# Fitting a minibinder to a LysR substrate-binding domain

An oily patch on a protein gives a binder something to bury, but when charged residues border it, the binder must also bring suitable polar groups to the rim. The LysR substrate-binding domain-containing protein from Actinomycetes poses this problem. Leucines, alanines and phenylalanines on its helices and strands lie among glutamates, lysine and arginines, and a 70-residue minibinder has to accommodate both kinds of surface.

Target sequence, which may be one domain of the protein: MIAELPVHEPELTIGFSFPPQDQFVAINADHPLAGRQALDLEDLASVNLLHRLGDAPDYWKAARTPATTPAGTPISSSAGITSVGQGMSLVASGPHAMLVCRPLVEKHQRSDIRFVPVRGLEETSQIALVWRSDRTTPALRALASLLDRAARPEHAAVTPSSVPARIA

Starting binder: SKSYDWLVSKENFDAAMLRRYARIVDRIPREELDRFSPRERRVIRAMVRFLRRGGRTPFYADGLDLGALN

The predicted pose of the binder on its target:
């Protein structure tokens, strides 16, 4: 199965973590930050982030709605959602914002919402291959190893060109 | 009781990235694949199909859904 990290479940194995996905804040098109090229985590002190409701563990929900910036400034979160669709409606019609990955940005393009890139949320932007630990086989371990090798930059197998032109 | 339904219905998957990794695994040289048992090769091929479909279908090998979490 493919899952969004973090996953801290003793009965589940994370076999392989894919590269981080781009993270965005979905905000009302009239929000002062809507015109920015990108945000950092301190800028989130100026938005009201929607938090997640439902059956997911608290650690998973908390990773998607940070409570404080790295400097320790509180991030407002006055409402919760049970679905992305509910979240998009609240963002479009009011003061709320929502953290989303690039795949959701591509699916939810609309003129009343701006998606502004946010740096520093890589841990919440990763998806992973996950399976039940009691169903781990040598074949699944071999596959995870093959995926891990495939994830290495092509530069790890071949030194980038040493031609003097690179020095120029 | 532990239910993992909160993991199963995710739509935030980068299907293009998953398909890229499926192609990388699918191009593994035959010599490397010959190191695996016939059963292991079936699991590897099933994983390629699973990744090509964006990880949204059951991951089946040997009559078992290896992607089932509940």

Every structure and every verdict on binding here comes from computation, and none has been measured. Each trial mutates the running best and is compared with it.

At the start, the binder's N-terminal loop runs along the target's own N-terminal residues and reaches target Trp60. Its first helix lies over target Phe18, Pro19 and Leu147, and its second meets target Ala139 and Leu143.

## Trial 1: F50I

Predicted affinity is about the same. Phe50, in the binder's second helix, rests against target Met1 and Ile2, whereas the smaller isoleucine only grazes Ile2, and the binder settles a little differently. The aromatic ring therefore seems dispensable when another hydrophobic group replaces it. The starting design stays the running best.

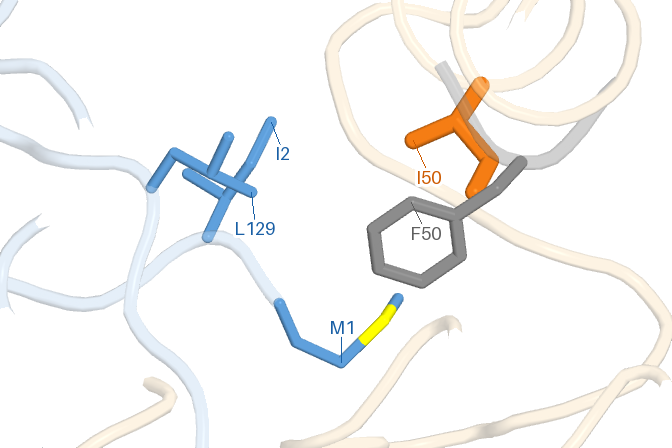
F50I beside target Met1, Ile2 and Leu129, with the old side chain gray, the new one orange and target residues blue, as in all the close-ups. Each close-up shows one of several predicted models, with close polar atoms joined by dashes; a bond that most other predictions lack is treated as absent in the text.

## Trial 2: L69V

This mutation gives a higher predicted affinity and is carried forward. Leu69, in the binder's C-terminal loop, touches target Met1, Leu12 and Trp131 and makes a backbone hydrogen bond to Arg132. Valine keeps only a contact with Arg132. The binder repositions, however, bringing its Tyr21 to target Ala150, its Glu40 to Ala142 and its Val43 to Leu143, while some contacts with target Ile127 lapse. Releasing the tail plausibly lets the helices sit better.

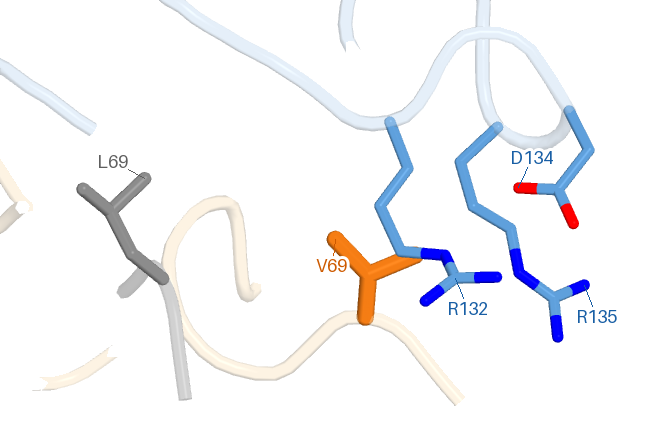
L69V near target Arg132, Asp134 and Arg135, with the old binder laid onto the new pose.

## Trial 3: L18M

Predicted affinity is lower, so leucine stays. Binder Leu18, in the first helix, lies against target Phe18. Methionine keeps that contact and also reaches target Ile127, but binder Phe59 loses target Ile2 and Leu143. The longer, more flexible side chain may disturb the surrounding fit by more than its extra reach is worth.

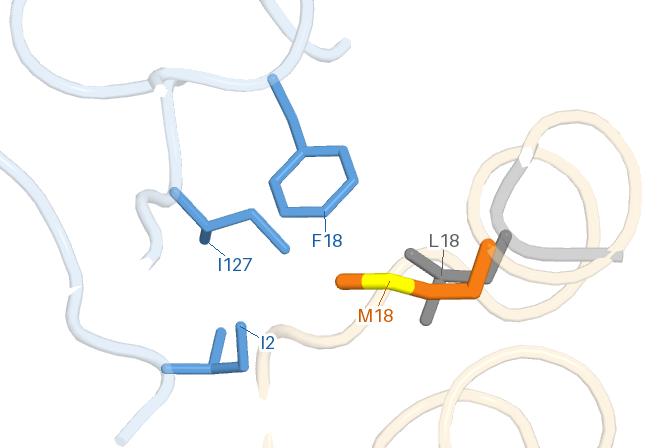
L18M with target Ile2, Phe18 and Ile127.

## Trial 4: V69Q

There is no real change in predicted affinity, and valine is retained. Binder Val69 touches target Arg132, while glutamine finds no lasting partner. Since both outdo leucine, the earlier gain probably comes from removing leucine and owes little to valine's own contact.

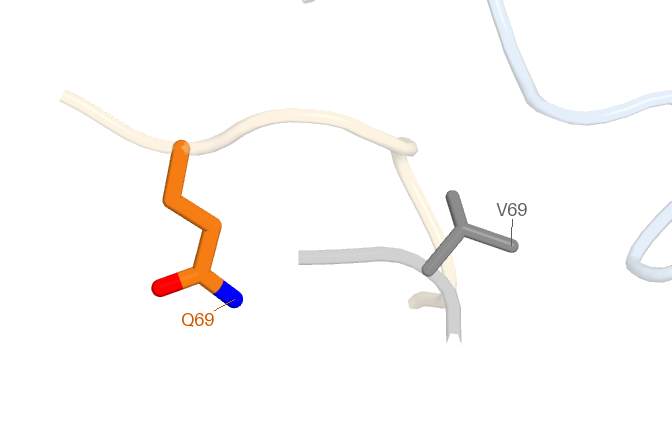
V69Q, with the old binder laid onto the new pose and no target residue near enough to draw.

## Trial 5: N12E/E32R/F59M

Predicted affinity is far lower, and the set is discarded. Binder Asn12, in the N-terminal loop, hydrogen-bonds to target Glu4. Glutamate puts a negative charge beside that acid, although it gains a salt bridge to target Arg52. In the first helix, E32R removes the salt bridge to target Arg149. In the first strand, F59M gives up target Ile2 and Leu143. The binder also moves. Each mutation offers a plausible cause, and the trial cannot separate them.

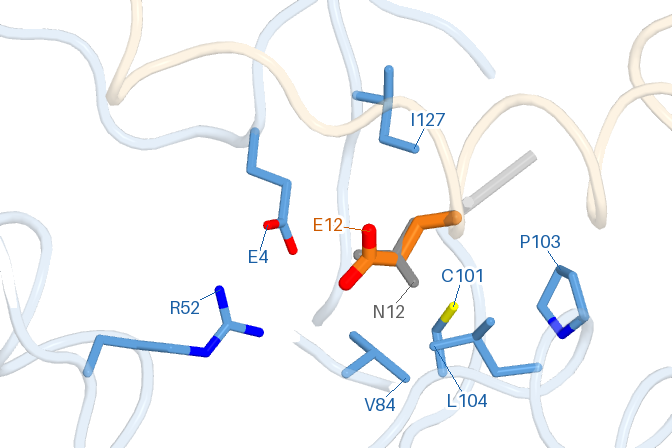
N12E among target Glu4, Arg52, Val84, Cys101, Pro103, Leu104 and Ile127.

## Trial 6: Y4F/N12R/E32D

Together these yield a lower predicted affinity and are dropped. Binder Phe4 still lies against target Glu9 and Leu12, but lacks the hydroxyl with which tyrosine bonds to target Glu11. Binder Arg12 loses the hydrogen bonds to target Glu4 and Gln21 and brings a positive charge near Lys107. Binder Asp32 preserves the bridge to target Arg149. The first two mutations look the likelier culprits, though neither is tested alone.

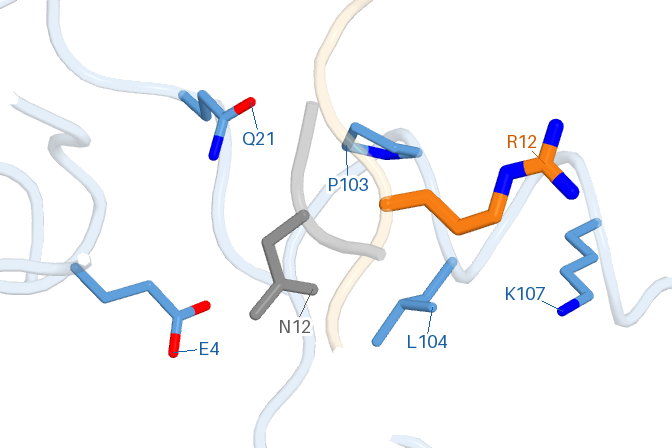
N12R with target Glu4, Gln21, Pro103, Leu104 and Lys107.

## Trial 7: P29F/R45E/D65K

Predicted affinity is higher, and this variant becomes the running best. None of the original residues holds a consistent contact with the target. Afterward, Phe29 in the binder's first helix brushes target Leu146, Glu45 in the second helix remains uninvolved, and Lys65 in the second strand forms a backbone-to-backbone hydrogen bond with target Met1. That bond does not use the lysine side chain, and a few contacts elsewhere disappear. The contacts explain the gain poorly, so the credit belongs to the set.

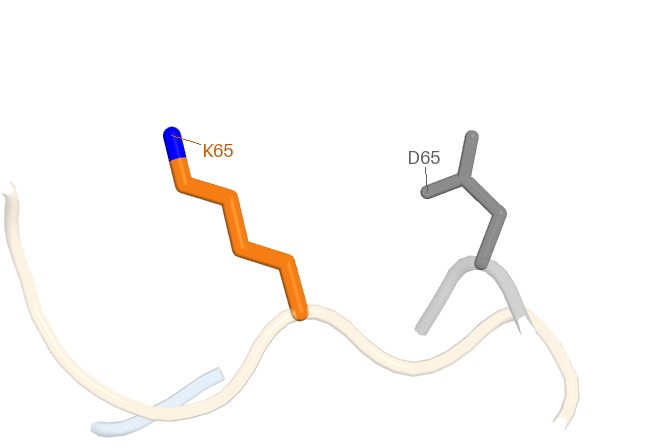
D65K, with the old binder laid onto the new pose and no target residue within drawing range.

## Trial 8: W6F/K10P/F36Y

Predicted affinity holds level, leaving the running best unchanged. Binder Trp6 spans target Glu9, Asp55, Ala56, Pro57 and Trp60, and the smaller phenylalanine lets go of the acidic residues. Binder Pro10 skims target Lys107, which the original lysine does not engage. In the loop between the binder's helices, Tyr36 keeps target Ala142 but loses Leu146. Backbone pairing moves from binder Ser9 with target Ile2 to binder Leu7 with target Glu4, perhaps an even exchange.

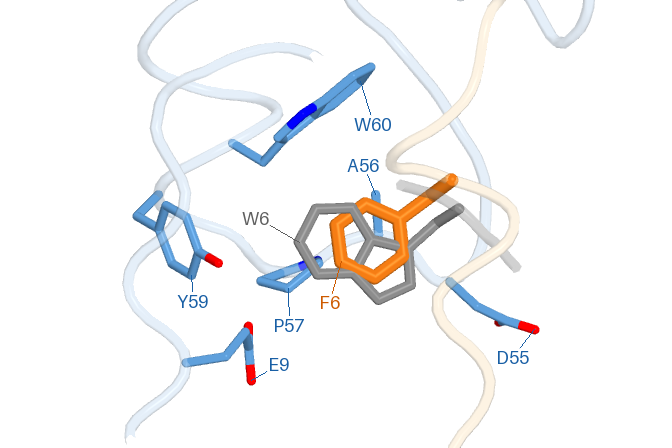
W6F with target Glu9, Asp55, Ala56, Pro57, Tyr59 and Trp60.

## Trial 9: R20A

Predicted affinity is far lower, and arginine stays. Arg20, in the binder's first helix, has no persistent target contact, yet the alanine variant cannot be placed on the target with confidence. No lost interface contact accounts for this. Arginine may support the binder's own fold or charge balance, but that is conjecture.

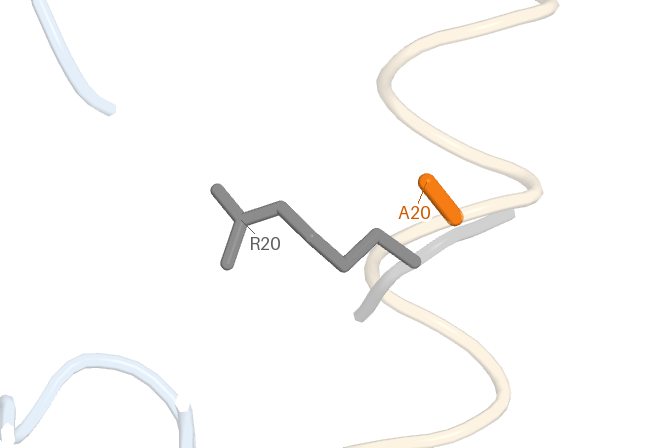
R20A, with the variant laid onto the earlier design's pose and no target residue close enough to show.

## Trial 10: S9N/I24A/F36Y

These leave predicted affinity much as it is and are not adopted. Binder Asn9 keeps serine's hydrogen bond to target Glu4 but loses the backbone pairing with Ile2 and the contact with Ala3. In the first helix, binder Ala24 still meets target Ala150, which binder Ile28 now reaches too, possibly making up for the lost bulk. Binder Tyr36 touches target Ala142 and Leu146, as phenylalanine does.

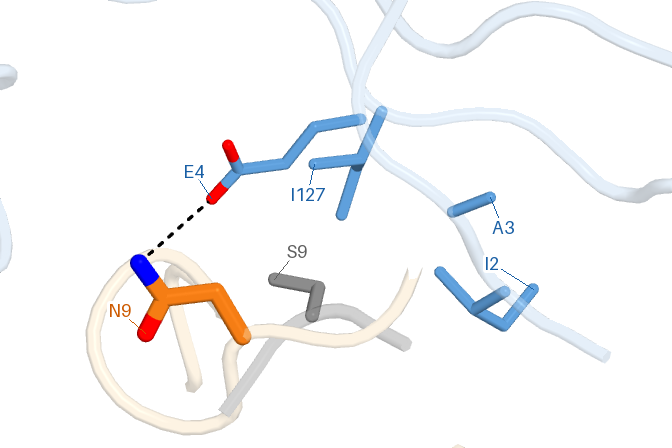
S9N beside target Ile2, Ala3, Glu4 and Ile127.

## Trial 11: K2R

Predicted affinity is essentially unchanged, so lysine remains. Near the binder's N terminus, lysine and arginine each form a salt bridge with target Glu9. Either positive group appears to suit this acidic loop.

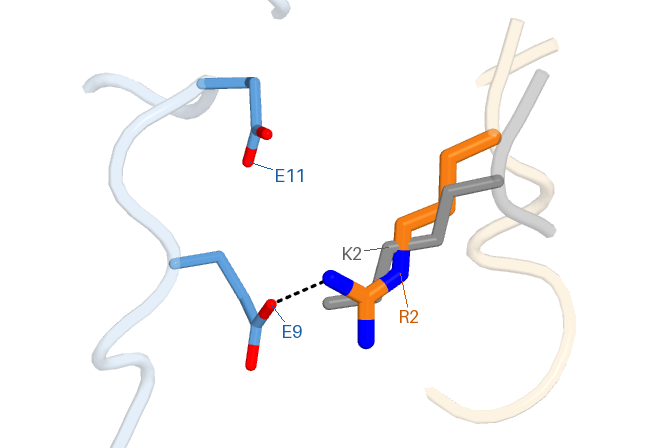
K2R with target Glu9 and Glu11.

## Trial 12: W6F

On its own, this mutation makes no appreciable difference to predicted affinity. Binder Phe6 again gives up target Glu9 and Asp55 while staying against Ala56, Pro57 and Trp60, and binder Leu7 gains a backbone bond to target Glu4. A single ring seems enough to cover the nonpolar part of this patch. The running best keeps tryptophan.

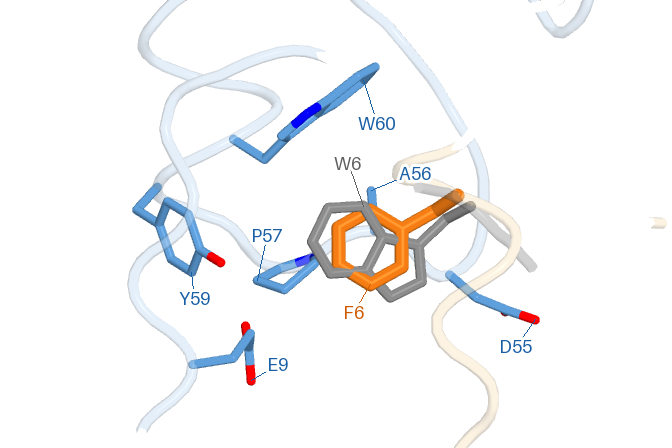
W6F alone, shown with target Glu9, Asp55, Ala56, Pro57, Tyr59 and Trp60.

## Trial 13: K2R/I24K/R39S

Predicted affinity is comparable, and the set is not kept. Binder Arg2 maintains the bridge to target Glu9. Binder Lys24 touches target Ala150 as isoleucine does, presumably through its hydrocarbon stem. At position 39 in the binder's second helix, arginine and serine both make only glancing contact with target Ala139. These look like permissive edge positions.

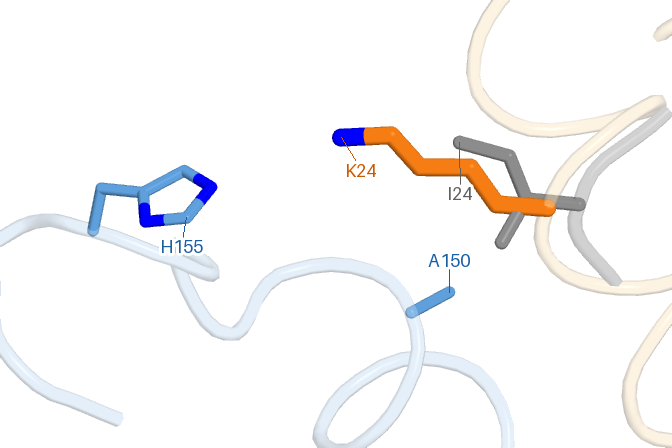
I24K near target Ala150 and His155.

## Trial 14: I28L

The swap is neutral for predicted affinity, and isoleucine stays. Binder Ile28, in the first helix, contacts target Leu146, Arg149 and His155. Leucine trades Leu146 for Ala150 and keeps the others. Moving the branch point apparently just redistributes a similar hydrophobic surface along the target helix.

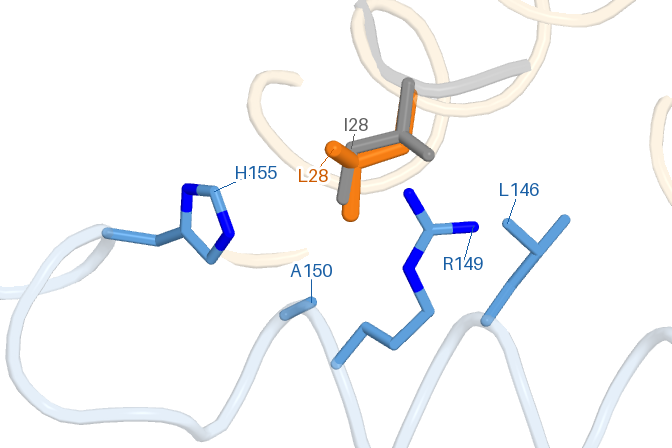
I28L against target Leu146, Arg149, Ala150 and His155.

## Trial 15: N12D/I28L/K65D

Predicted affinity stays about level, and the running best stands. Binder Asp12 leaves target Glu4 and Cys101 for a salt bridge with Lys107, while binder Leu28 repeats its previous trade. Binder Asp65 loses the backbone bond to target Met1 but forms a salt bridge with Arg135. The new charge pairs may offset the lost hydrogen bonds. In this company, at least, neither Asn12 nor Lys65 is essential.

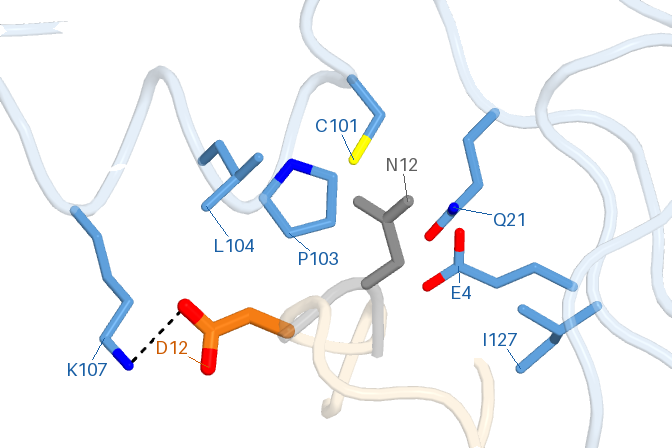
N12D among target Glu4, Gln21, Cys101, Pro103, Leu104, Lys107 and Ile127.

## Trial 16: E11K/D14N/F36Q

No clear change in predicted affinity follows, and the mutations are set aside. Binder Glu11, in the N-terminal loop, touches target Leu104 and hydrogen-bonds to Lys107 and His108, whereas lysine only skirts Pro103 and Lys107. Binder Asn14 retains aspartate's backbone bond to target Gln21. Binder Gln36 abandons target Ala142 and Leu146. The contacts do not explain why these losses cost so little, though they may simply be peripheral.

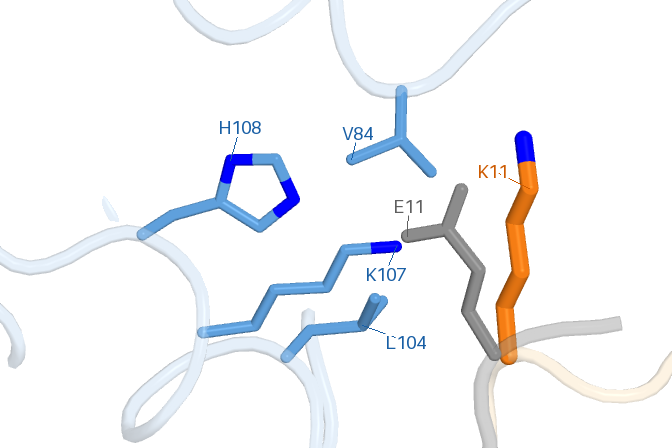
E11K with target Val84, Leu104, Lys107 and His108.

## Trial 17: R35E

Predicted affinity is about equal, so arginine is kept. Arg35, at the end of the binder's first helix, lightly touches Ile167 and Ala168 in the target's tail. Glutamate has no regular partner, and binder Phe36 slips off target Leu146. Tolerance of a charge reversal suggests that this position contributes little.

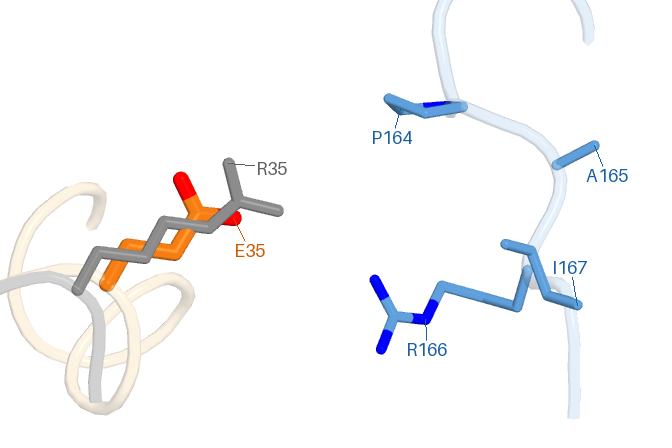
R35E near target Pro164, Ala165, Arg166 and Ile167.

## Trial 18: F36Q/D62F/G67Q

This combination has a lower predicted affinity and is not carried forward. Binder Gln36 again loses target Ala142 and Leu146. In the binder's later loops, Phe62 meets target Leu140 where aspartate only grazes Ala139, and Gln67 loses glycine's faint contact with target Ile2. The binder reorients, breaking the backbone bonds from its Ser9 to target Ile2 and from its Asp14 to Gln21. Because F36Q is tolerated in trial 16, suspicion falls on the other two mutations, which may alter the loops' shape.

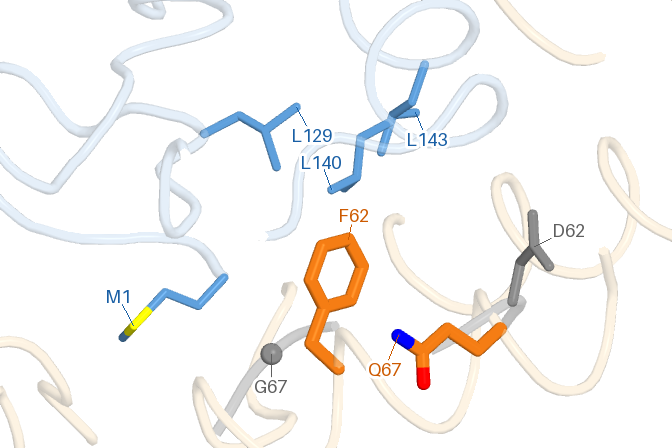
D62F and G67Q with target Met1, Leu129, Leu140 and Leu143, the old binder laid onto the new pose.

## The resulting design

The overall best is the variant from trial 7, which carries P29F/R45E/D65K/L69V. Its predicted affinity is far higher than that of the start, and its interface is modelled with confidence.

Final binder: SKSYDWLVSKENFDAAMLRRYARIVDRIFREELDRFSPRERRVIEAMVRFLRRGGRTPFYADGLKLGAVN

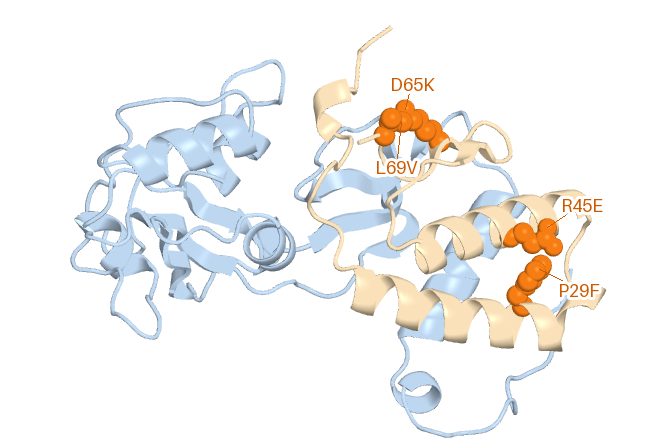
The whole final complex, with the target pale blue, the binder pale orange and the side chains that differ from the start as orange spheres.

## What this target wants from a binder

The predictions favor a hydrophobic center. Binder Met17, Leu18, Tyr21 and Leu51 gather around target Phe18, while binder Val25, Ile28, Val43, Ile44 and Met47 cover target Leu143 and Leu146. Binder Phe13 and Phe50 meet target Ile2. Most of these are never varied, so their importance is inferred from the modelled structure. Leucine is preferred to methionine at binder position 18, whereas 28 accepts isoleucine or leucine and 50 accepts phenylalanine or isoleucine.

At the rim, the favored design has complementary groups: lysine or arginine at binder position 2 for target Glu9, tyrosine at 4 for target Glu11, an aromatic ring at 6 for target Pro57 and Trp60, and an acid at 32 for target Arg149. Binder position 12 lies between target Glu4 and Lys107, where the short asparagine or aspartate is tolerated. The longer glutamate and arginine appear only in combinations with lower predicted affinity. Binder positions 24, 35, 36 and 39 allow considerable variety.

The predictions argue against leucine at binder position 69 and against replacing Arg20 with alanine, and they call for caution in changing Asp62 and Gly67 together. They also favor keeping Phe29, Glu45 and Lys65 as a set, even though these side chains make little direct contact with the target.